# A minibinder for a Nitrospira YHS domain protein

The target was a YHS domain-containing protein from Nitrospira, and the sequence used may represent only one domain of it.

Target sequence: MMEVFRRWVKVSVGISLLVGASLTLAGPAESGQFYERHGVAIDGFDPVAYFEDHKAVKGLPSLSHVYKGSTFLFASPAHLAVFVQTPERFTPQFGGFCAYGVAEGVKAAIAGDIWEVVEGKLYLNHDSMVQAKWKTGRSALLRAAQAKWPEVESSADVYP

The site centred on a helical stretch from target Pro77 to Gln85, rich in small and nonpolar side chains. It also took in helical Glu52 and Asp53, along with Ser62 in a loop and Leu63 and Ser64 in the adjoining strand. The binder was a 64-residue miniprotein that laid its second and third strands against the helix, with loops reaching the surrounding residues.

Starting binder sequence: MYDTRERREPRDDGSIRTRYYVLVTRPDEPEPTYVLVLADVRDGEPPRFRATPGRRYREEDLAR

The predicted pose of the binder on its target:
Amino acid sequence: MMEVFRRWVKVSVGISLLVGASLTLAGPAESGQFYERHGVAIDGFDPVAYFEDHKAVKGLPSLSHVYKGSTFLFASPAHLAVFVQTPERFTPQFGGFCAYGVAEGVKAAIAGDIWEVVEGKLYLNHDSMVQAKWKTGRSALLRAAQAKWPEVESSADVYP
Amino acid sequence: MYDTRERREPRDDGSIRTRYYVLVTRPDEPEPTYVLVLADVRDGEPPRFRATPGRRYREEDLAR
Repeated sequence: MMEVFRRWVKVSVGISLLVGASLTLAGPAESGQFYERHGVAIDGFDPVAYFEDHKAVKGLPSLSHVYKGSTFLFASPAHLAVFVQTPERFTPQFGGFCAYGVAEGVKAAIAGDIWEVVEGKLYLNHDSMVQAKWKTGRSALLRAAQAKWPEVESSADVYP
Repeated sequence: MYDTRERREPRDDGSIRTRYYVLVTRPDEPEPTYVLVLADVRDGEPPRFRATPGRRYREEDLAR
């Protein structure tokens, strides 16, 4: 009685674990060339708003454009129009991954409200503590990030 | 910030189409031109926006 039950449980557990695990992890971590969260580039923040409004602004799901395999969202039709014409003006440096993280040789997640524009370039970072470290050592960290980005760009691993 | 002109038209399916003509300057072009974004809105539904293909409009094109 007990031995028959133990064999049945072993077979069931093995099959169930393999099937269940794959479904929950199937979401694309990197479906395009930019950091994505919730299926959109840079967590749905409008890339134009950083430059034009000097603010972090969430875009609308209905105002979208696919660029280099990533879906960007916009807060207005005007921002959508100008992005489509010159996307390279507004896309974040280092694929929109944490700039500090790239300087450390890794891809890391960002918060879309942790940003700065320096000399016409958008940099995003993970959180306010990382942003403070980035600002304190910007010159050296930027040089390090630029040097490491060609190798880091191809990495599939993204730190949360 | 961007010069934008709007034209609205009712459609046969009960939606309203808004044409957004947005004045844009490209780095490789000396003259600004208008780019079209379409919005289709029906009561009770979220707006549907799309950028058009790379067609460009000048001021005289909008006067029609």

All structures and effects described here were computed, and none was confirmed by experiment. Each variant was built on and compared with the template, meaning the best design up to that point. Swaps always refer to binder residues.

## The Ser62 loop and the helix near Pro77

The first variant was Arg26Met + Pro47Leu + Phe49Leu, all in loops. Arg26 had hydrogen-bonded to the backbone of target Gln85, and Pro47 had grazed Ser62. Phe49 had made a backbone-to-backbone hydrogen bond with Ser62 while resting against Ser62, Leu63 and Pro77. The predicted effect was negative, and the starting design remained the template. No reliable complex emerged, so the loss could not be traced to a particular contact.

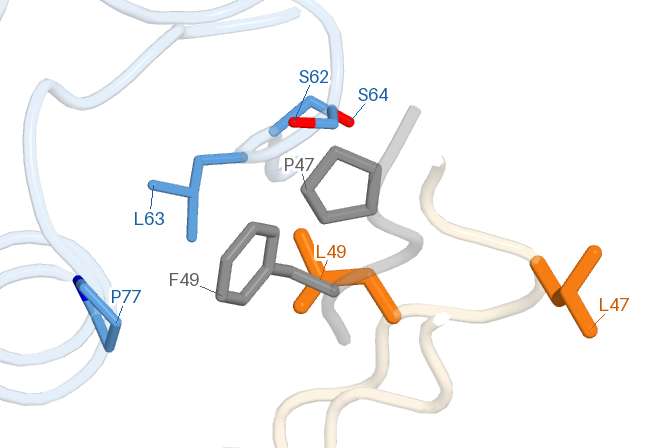
Phe49Leu and Pro47Leu are overlaid on the template's pose near target Ser62, Leu63, Ser64 and Pro77, with old side chains gray, new ones orange and target residues blue. These views use one predicted model apiece and draw its polar contacts as dashes; the text goes by what most predictions agree on, which may be fewer bonds.

In Tyr20His + Thr52Glu, the strand 2 tyrosine had lain against target Pro77, while the loop threonine had no steady contact. The predicted effect was positive, and this variant became the template. His20 still met Pro77, and the binder's new Glu52 found no steady partner. Binder Pro47 settled against Ser62, while Val24 lost contact with Gln85 and Phe49 with Pro77. A smaller ring may have suited the proline, but the contacts did not clearly explain the gain.

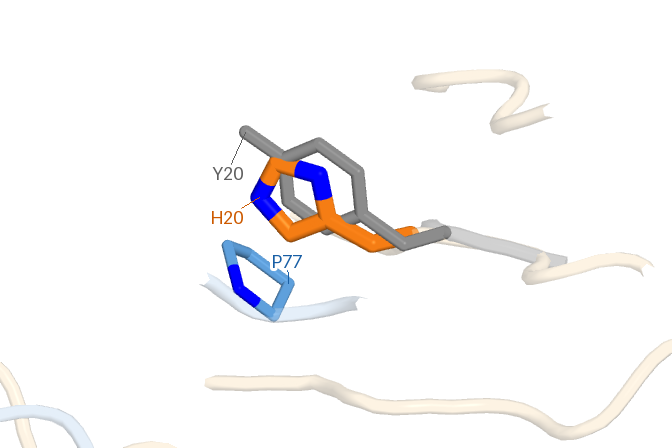
Tyr20His is shown beside target Pro77.

His20Met + Val37Glu altered both strands. His20 had touched target Pro77, and Val37 in strand 3 had contacted Pro77, Leu80 and Ala81. The predicted effect was strongly negative, with no dependable pose. A carboxylate would be costly to bury against that nonpolar patch, although the loss of the ring at position 20 could also have mattered.

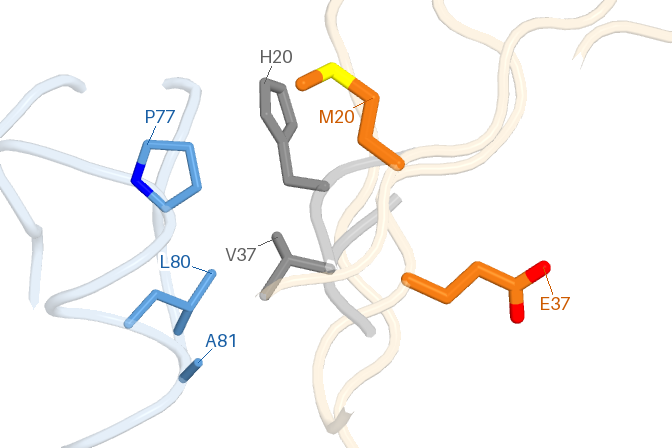
Val37Glu and His20Met are shown with target Pro77, Leu80 and Ala81.

Next came His20Phe + Arg26Tyr + Pro47Leu. In the template, His20 lay on target Pro77, Arg26 only brushed Gln85, and Pro47 rested on Ser62. Here too the predicted effect was strongly negative, and the binder could not be placed with confidence. Phenylalanine resembles the tyrosine originally at position 20, so the loop swaps were perhaps the likelier cause.

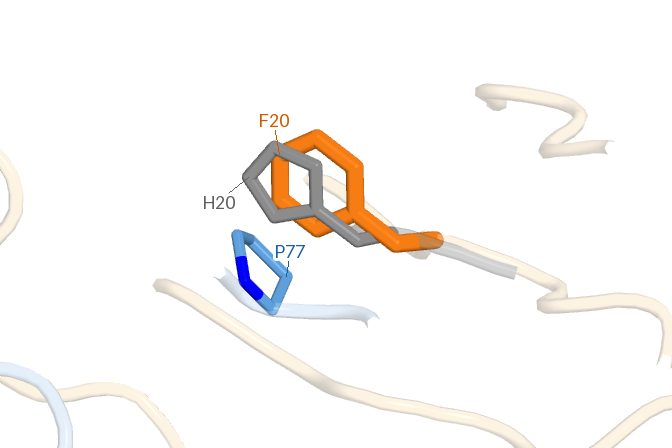
His20Phe is shown next to target Pro77.

## The helix face and its flanks

Val22Leu + Arg26His + Val37Phe enlarged two strand residues. Val22 had sat over target Ala78 and Ala81, Val37 had covered Pro77, Leu80 and Ala81, and Arg26 had skimmed Gln85. The variant had a large negative predicted effect and gave no convincing complex. Alanines let a sheet approach a helix closely, and bulkier side chains may have held the two apart.

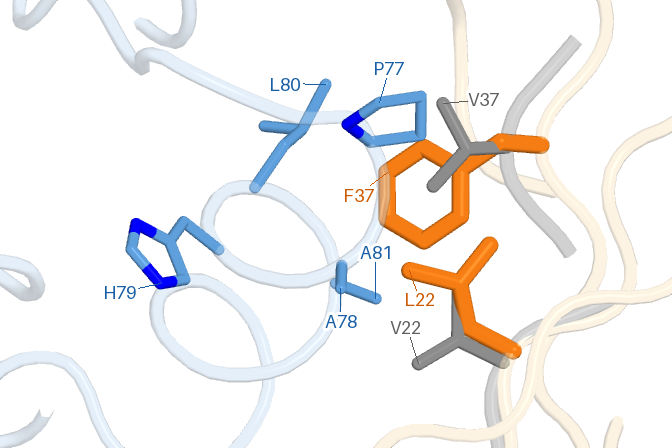
Val37Phe and Val22Leu are overlaid on the template's pose against target Pro77, Ala78, His79, Leu80 and Ala81.

Tyr2Met + Arg26Lys + Phe49Gln changed three loop positions. Tyr2 had hydrogen-bonded to target Glu52 and lain against Glu52, Ala78, His79 and Val82. Arg26 had been marginal at Gln85, while Phe49 had paired with the Ser62 backbone and contacted Ser62 and Leu63. The predicted effect was sharply negative, and the pose became uncertain. Removing aromatic rings from both flanks at once plausibly cost too much packing.

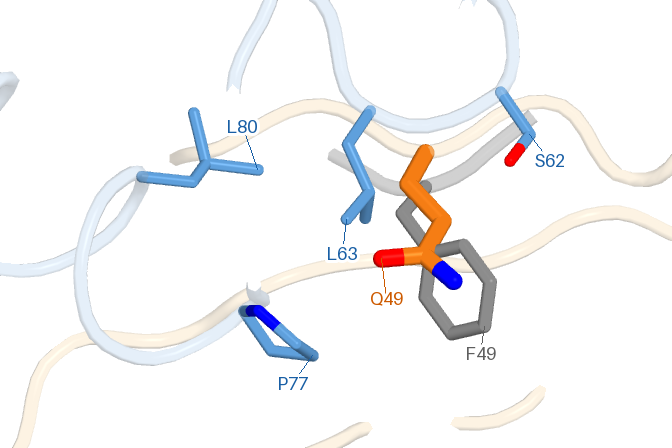
Phe49Gln is shown among target Ser62, Leu63, Pro77 and Leu80.

Tyr2Arg + Val37Ile replaced the tyrosine bonded to target Glu52 and the valine facing Pro77, Leu80 and Ala81. The outcome was a strongly negative predicted effect, again without a trustworthy pose. Isoleucine adds only one carbon to valine, so either that space was very tight or the arginine was responsible. This variant alone could not distinguish the two.

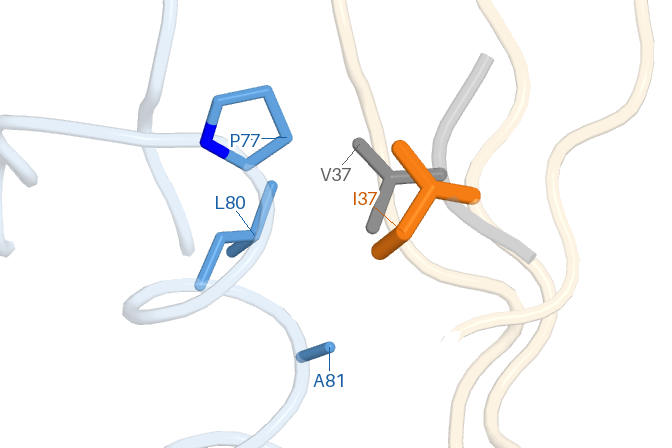
Val37Ile is shown facing target Pro77, Leu80 and Ala81.

## The edge at Ser62 and Leu63

Thr18Val + Phe49Tyr combined a strand 2 position lacking steady contact with the ring that lay on target Ser62 and Leu63. The predicted effect was positive, and both swaps entered the template. Tyr49 kept that packing and the backbone bond to Ser62, while Val18 had no steady contact either. Binder Val24 regained Gln85, and Tyr2 lost His79. Valine may have steadied the strand, or the tyrosine hydroxyl may have suited a partly exposed edge, but neither swap was tested alone.

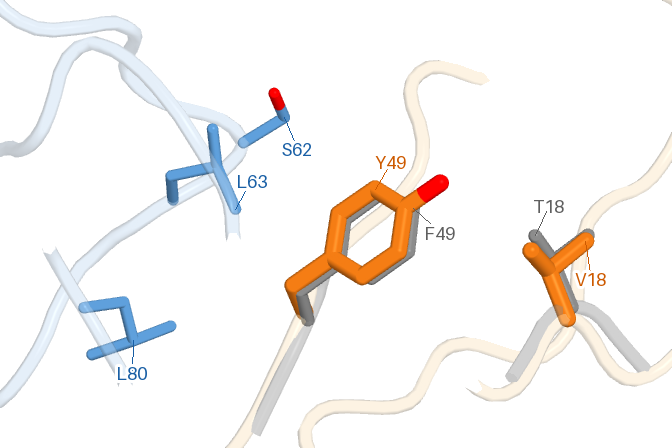
Phe49Tyr and Thr18Val are shown with target Ser62, Leu63 and Leu80.

In Val24Ile + Tyr49Pro, the strand 2 valine had contacted target Val82 and Gln85, and the tyrosine had held the backbone pairing with Ser62. The predicted effect was strongly negative, and no reliable binding mode was found. Proline lacks an amide hydrogen and restricts the backbone, so it could have disrupted the pairing as well as removing the ring. The isoleucine's share was unknown.

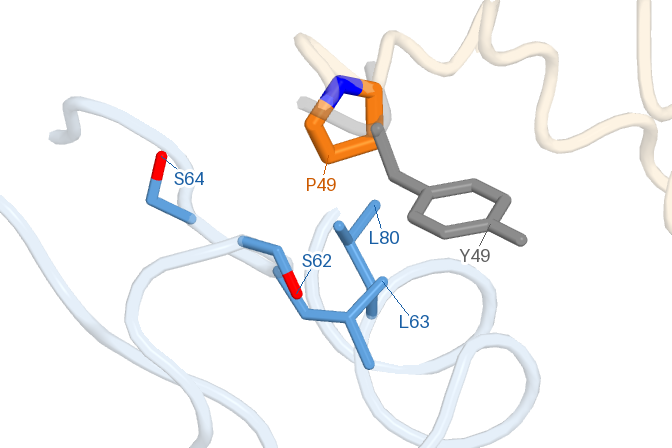
Tyr49Pro is shown near target Ser62, Leu63, Ser64 and Leu80.

Val22His + Tyr49Lys exchanged the valine over target Ala78 and Ala81 and the tyrosine on Ser62 and Leu63. A large negative predicted effect followed, with the binder's placement unresolved. Histidine probably fitted poorly over the alanines, being both bulkier and more polar, and lysine offered Leu63 no flat surface.

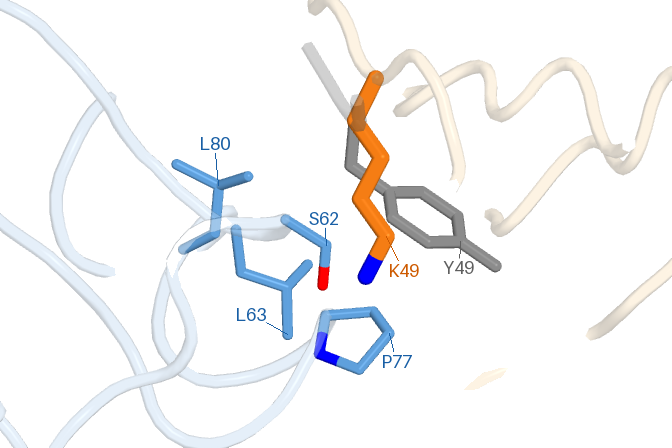
Tyr49Lys is overlaid on the template's pose beside target Ser62, Leu63, Pro77 and Leu80.

Arg26Leu + Tyr49Arg changed the residue grazing target Gln85 and, again, the ring on Ser62 and Leu63. The predicted effect was strongly negative, although a pose was obtained. Leu26 contacted Val82 and Gln85, and Arg49 kept the backbone bond and Leu63 but no longer packed against Ser62. Binder Pro27 reached target Arg89, and the backbones of binder Glu52 and Gly54 bonded to Gln85. Meanwhile, binder Tyr2 lost its packing on target Glu52 and Val82, and His20 left Pro77. The new contacts around Gln85 apparently did not make up for those lost elsewhere.

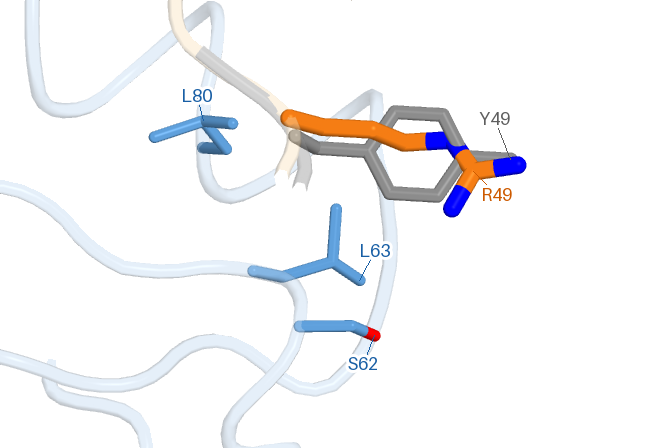
Tyr49Arg is shown with target Ser62, Leu63 and Leu80.

## The rim from Glu52 to Gln85

In Tyr2Arg + Arg26Asn + Ala39Phe, Tyr2 had bonded to target Glu52 and contacted Glu52, Ala78 and Val82. Arg26 had lightly touched Gln85, and Ala39 in strand 3 had no steady partner. The predicted effect was heavily negative, leaving no credible pose. Every variant that replaced Arg26 had lost ground, hinting at a role beyond its slight contact, though each had carried other swaps.

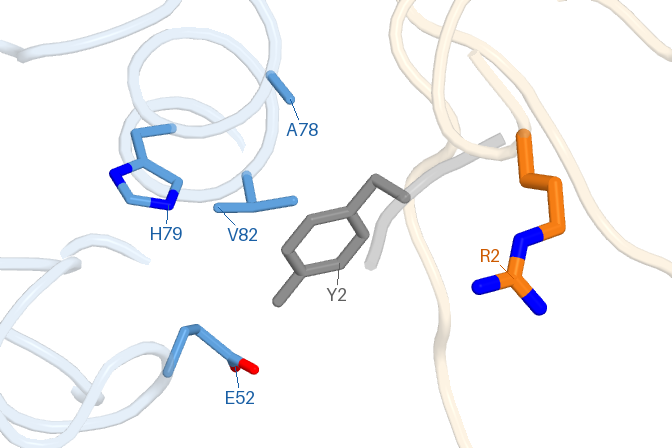
Tyr2Arg is overlaid on the template's pose near target Glu52, Ala78, His79 and Val82.

Met1Arg + Tyr49Leu + Pro53Trp involved a terminal methionine without steady contact and the tyrosine on target Ser62 and Leu63. The third position, Pro53, had rested on Val84 and bonded through its backbone to Gln85. The predicted effect was strongly negative, and the complex was poorly defined. As in the first variant, leucine may have been an inadequate substitute for a ring, while tryptophan could have distorted the loop at Val84.

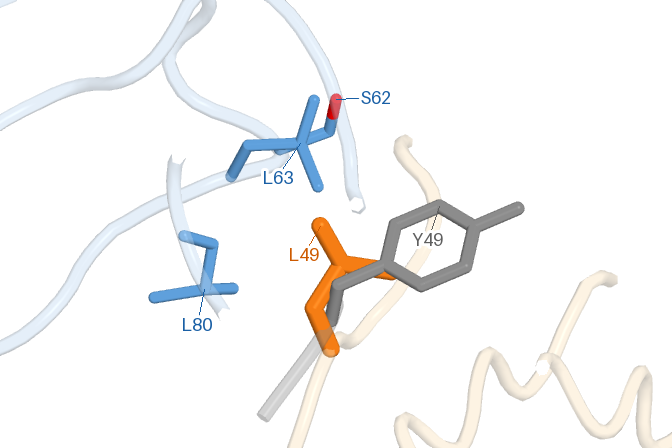
Tyr49Leu is overlaid on the template's pose by target Ser62, Leu63 and Leu80.

Val24Ser + Pro47Tyr replaced the valine on target Val82 and Gln85 and the proline on Ser62. The predicted effect was negative. The pose shifted, with Ser24 only grazing Gln85 and Tyr47 still meeting Ser62. Binder Arg48 gained a hydrogen bond to Ser64, and Val37 lost Leu80. Serine was probably too small and polar to cover Val82, though the tyrosine may also have moved the binder.

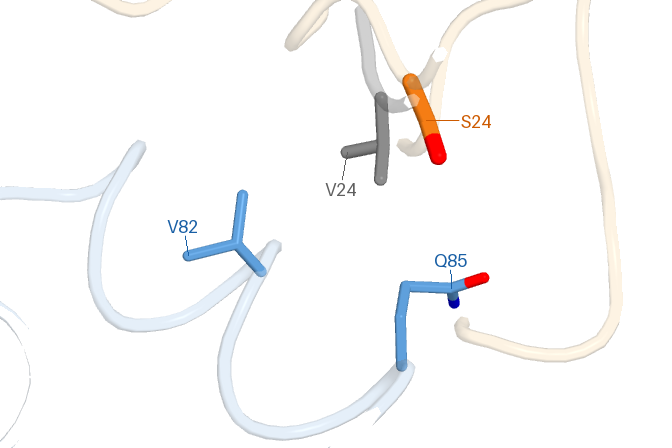
Val24Ser is shown opposite target Val82 and Gln85.

Tyr2Arg + Leu38Glu paired the tyrosine on target Glu52, Ala78 and Val82 with a strand 3 leucine lacking steady contact. The predicted effect was neutral, and the template was retained. Arg2 formed a salt bridge with target Glu52 and still contacted Ala78 and Val82. Glu38 found no steady partner, and binder Val24 lost Val82. Arginine could apparently stand in for tyrosine, which shifted suspicion for the earlier Tyr2Arg losses toward Val37Ile in one case and Arg26Asn or Ala39Phe in the other.

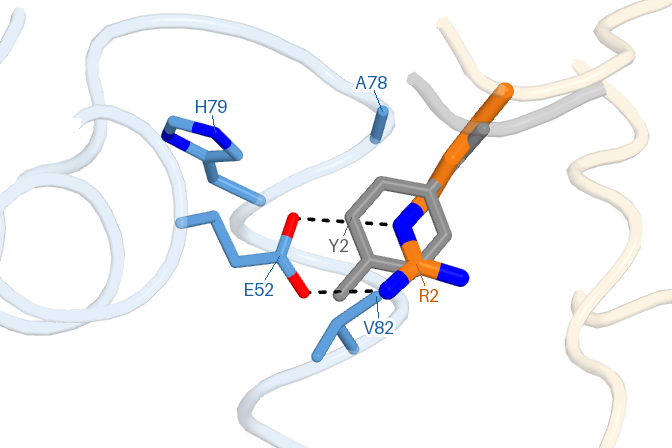
Tyr2Arg is shown with target Glu52, Ala78, His79 and Val82.

In Val24Leu + Asp28Gly + Asp61Glu, Val24 had contacted target Val82 and Gln85, while neither loop aspartate had a steady partner. The predicted effect was positive, and the variant became the template. Leu24 kept those contacts and also reached Ala81, although the backbone bond from binder Pro53 to Gln85 disappeared. Gly28 and Glu61 made no steady contact. Fuller coverage of the helix by leucine was a plausible explanation, but indirect help from the loop swaps could not be excluded.

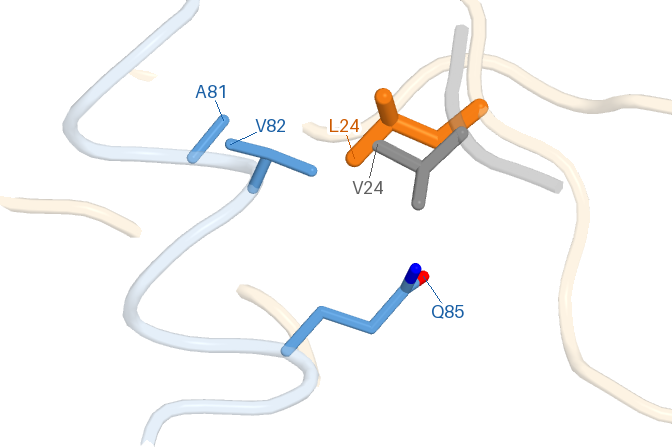
Val24Leu is shown against target Ala81, Val82 and Gln85.

## The interface as a whole

That variant was the best overall, carrying Thr18Val + Tyr20His + Val24Leu + Asp28Gly + Phe49Tyr + Thr52Glu + Asp61Glu. Relative to the start, the predicted effect was strongly positive, and the interface was modelled with confidence.

Final binder sequence: MYDTRERREPRDDGSIRVRHYVLLTRPGEPEPTYVLVLADVRDGEPPRYRAEPGRRYREEELAR

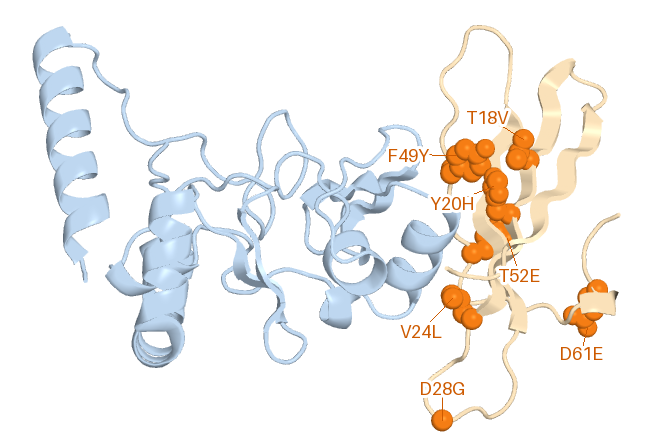
The final complex is shown with the target pale blue, the binder pale orange and the side chains that differ from the start as orange spheres.

The predictions favored a close, nonpolar fit over target Pro77, Ala78 and Ala81, supplied by binder valines 22, 35 and 37, with His20 beside Pro77. Leucine at position 24 suited Ala81, Val82 and Gln85. On one flank, they favored an aromatic residue at 49, covering Ser62 and Leu63 with its backbone paired to Ser62, supported by Pro47. On the other, position 2 accepted tyrosine or arginine, each able to bond to target Glu52 while covering Ala78 and Val82. Binder Ala51 and Pro53 covered Val84, and Arg56 and the Thr25 backbone hydrogen-bonded to Gln85.

The predictions disfavored variants with larger or charged residues at 22 or 37, serine at 24, a nonaromatic residue at 49, or replacements for Arg26 or Pro47. Because swaps always came in groups, these preferences remained inferences, best supported where several variants agreed.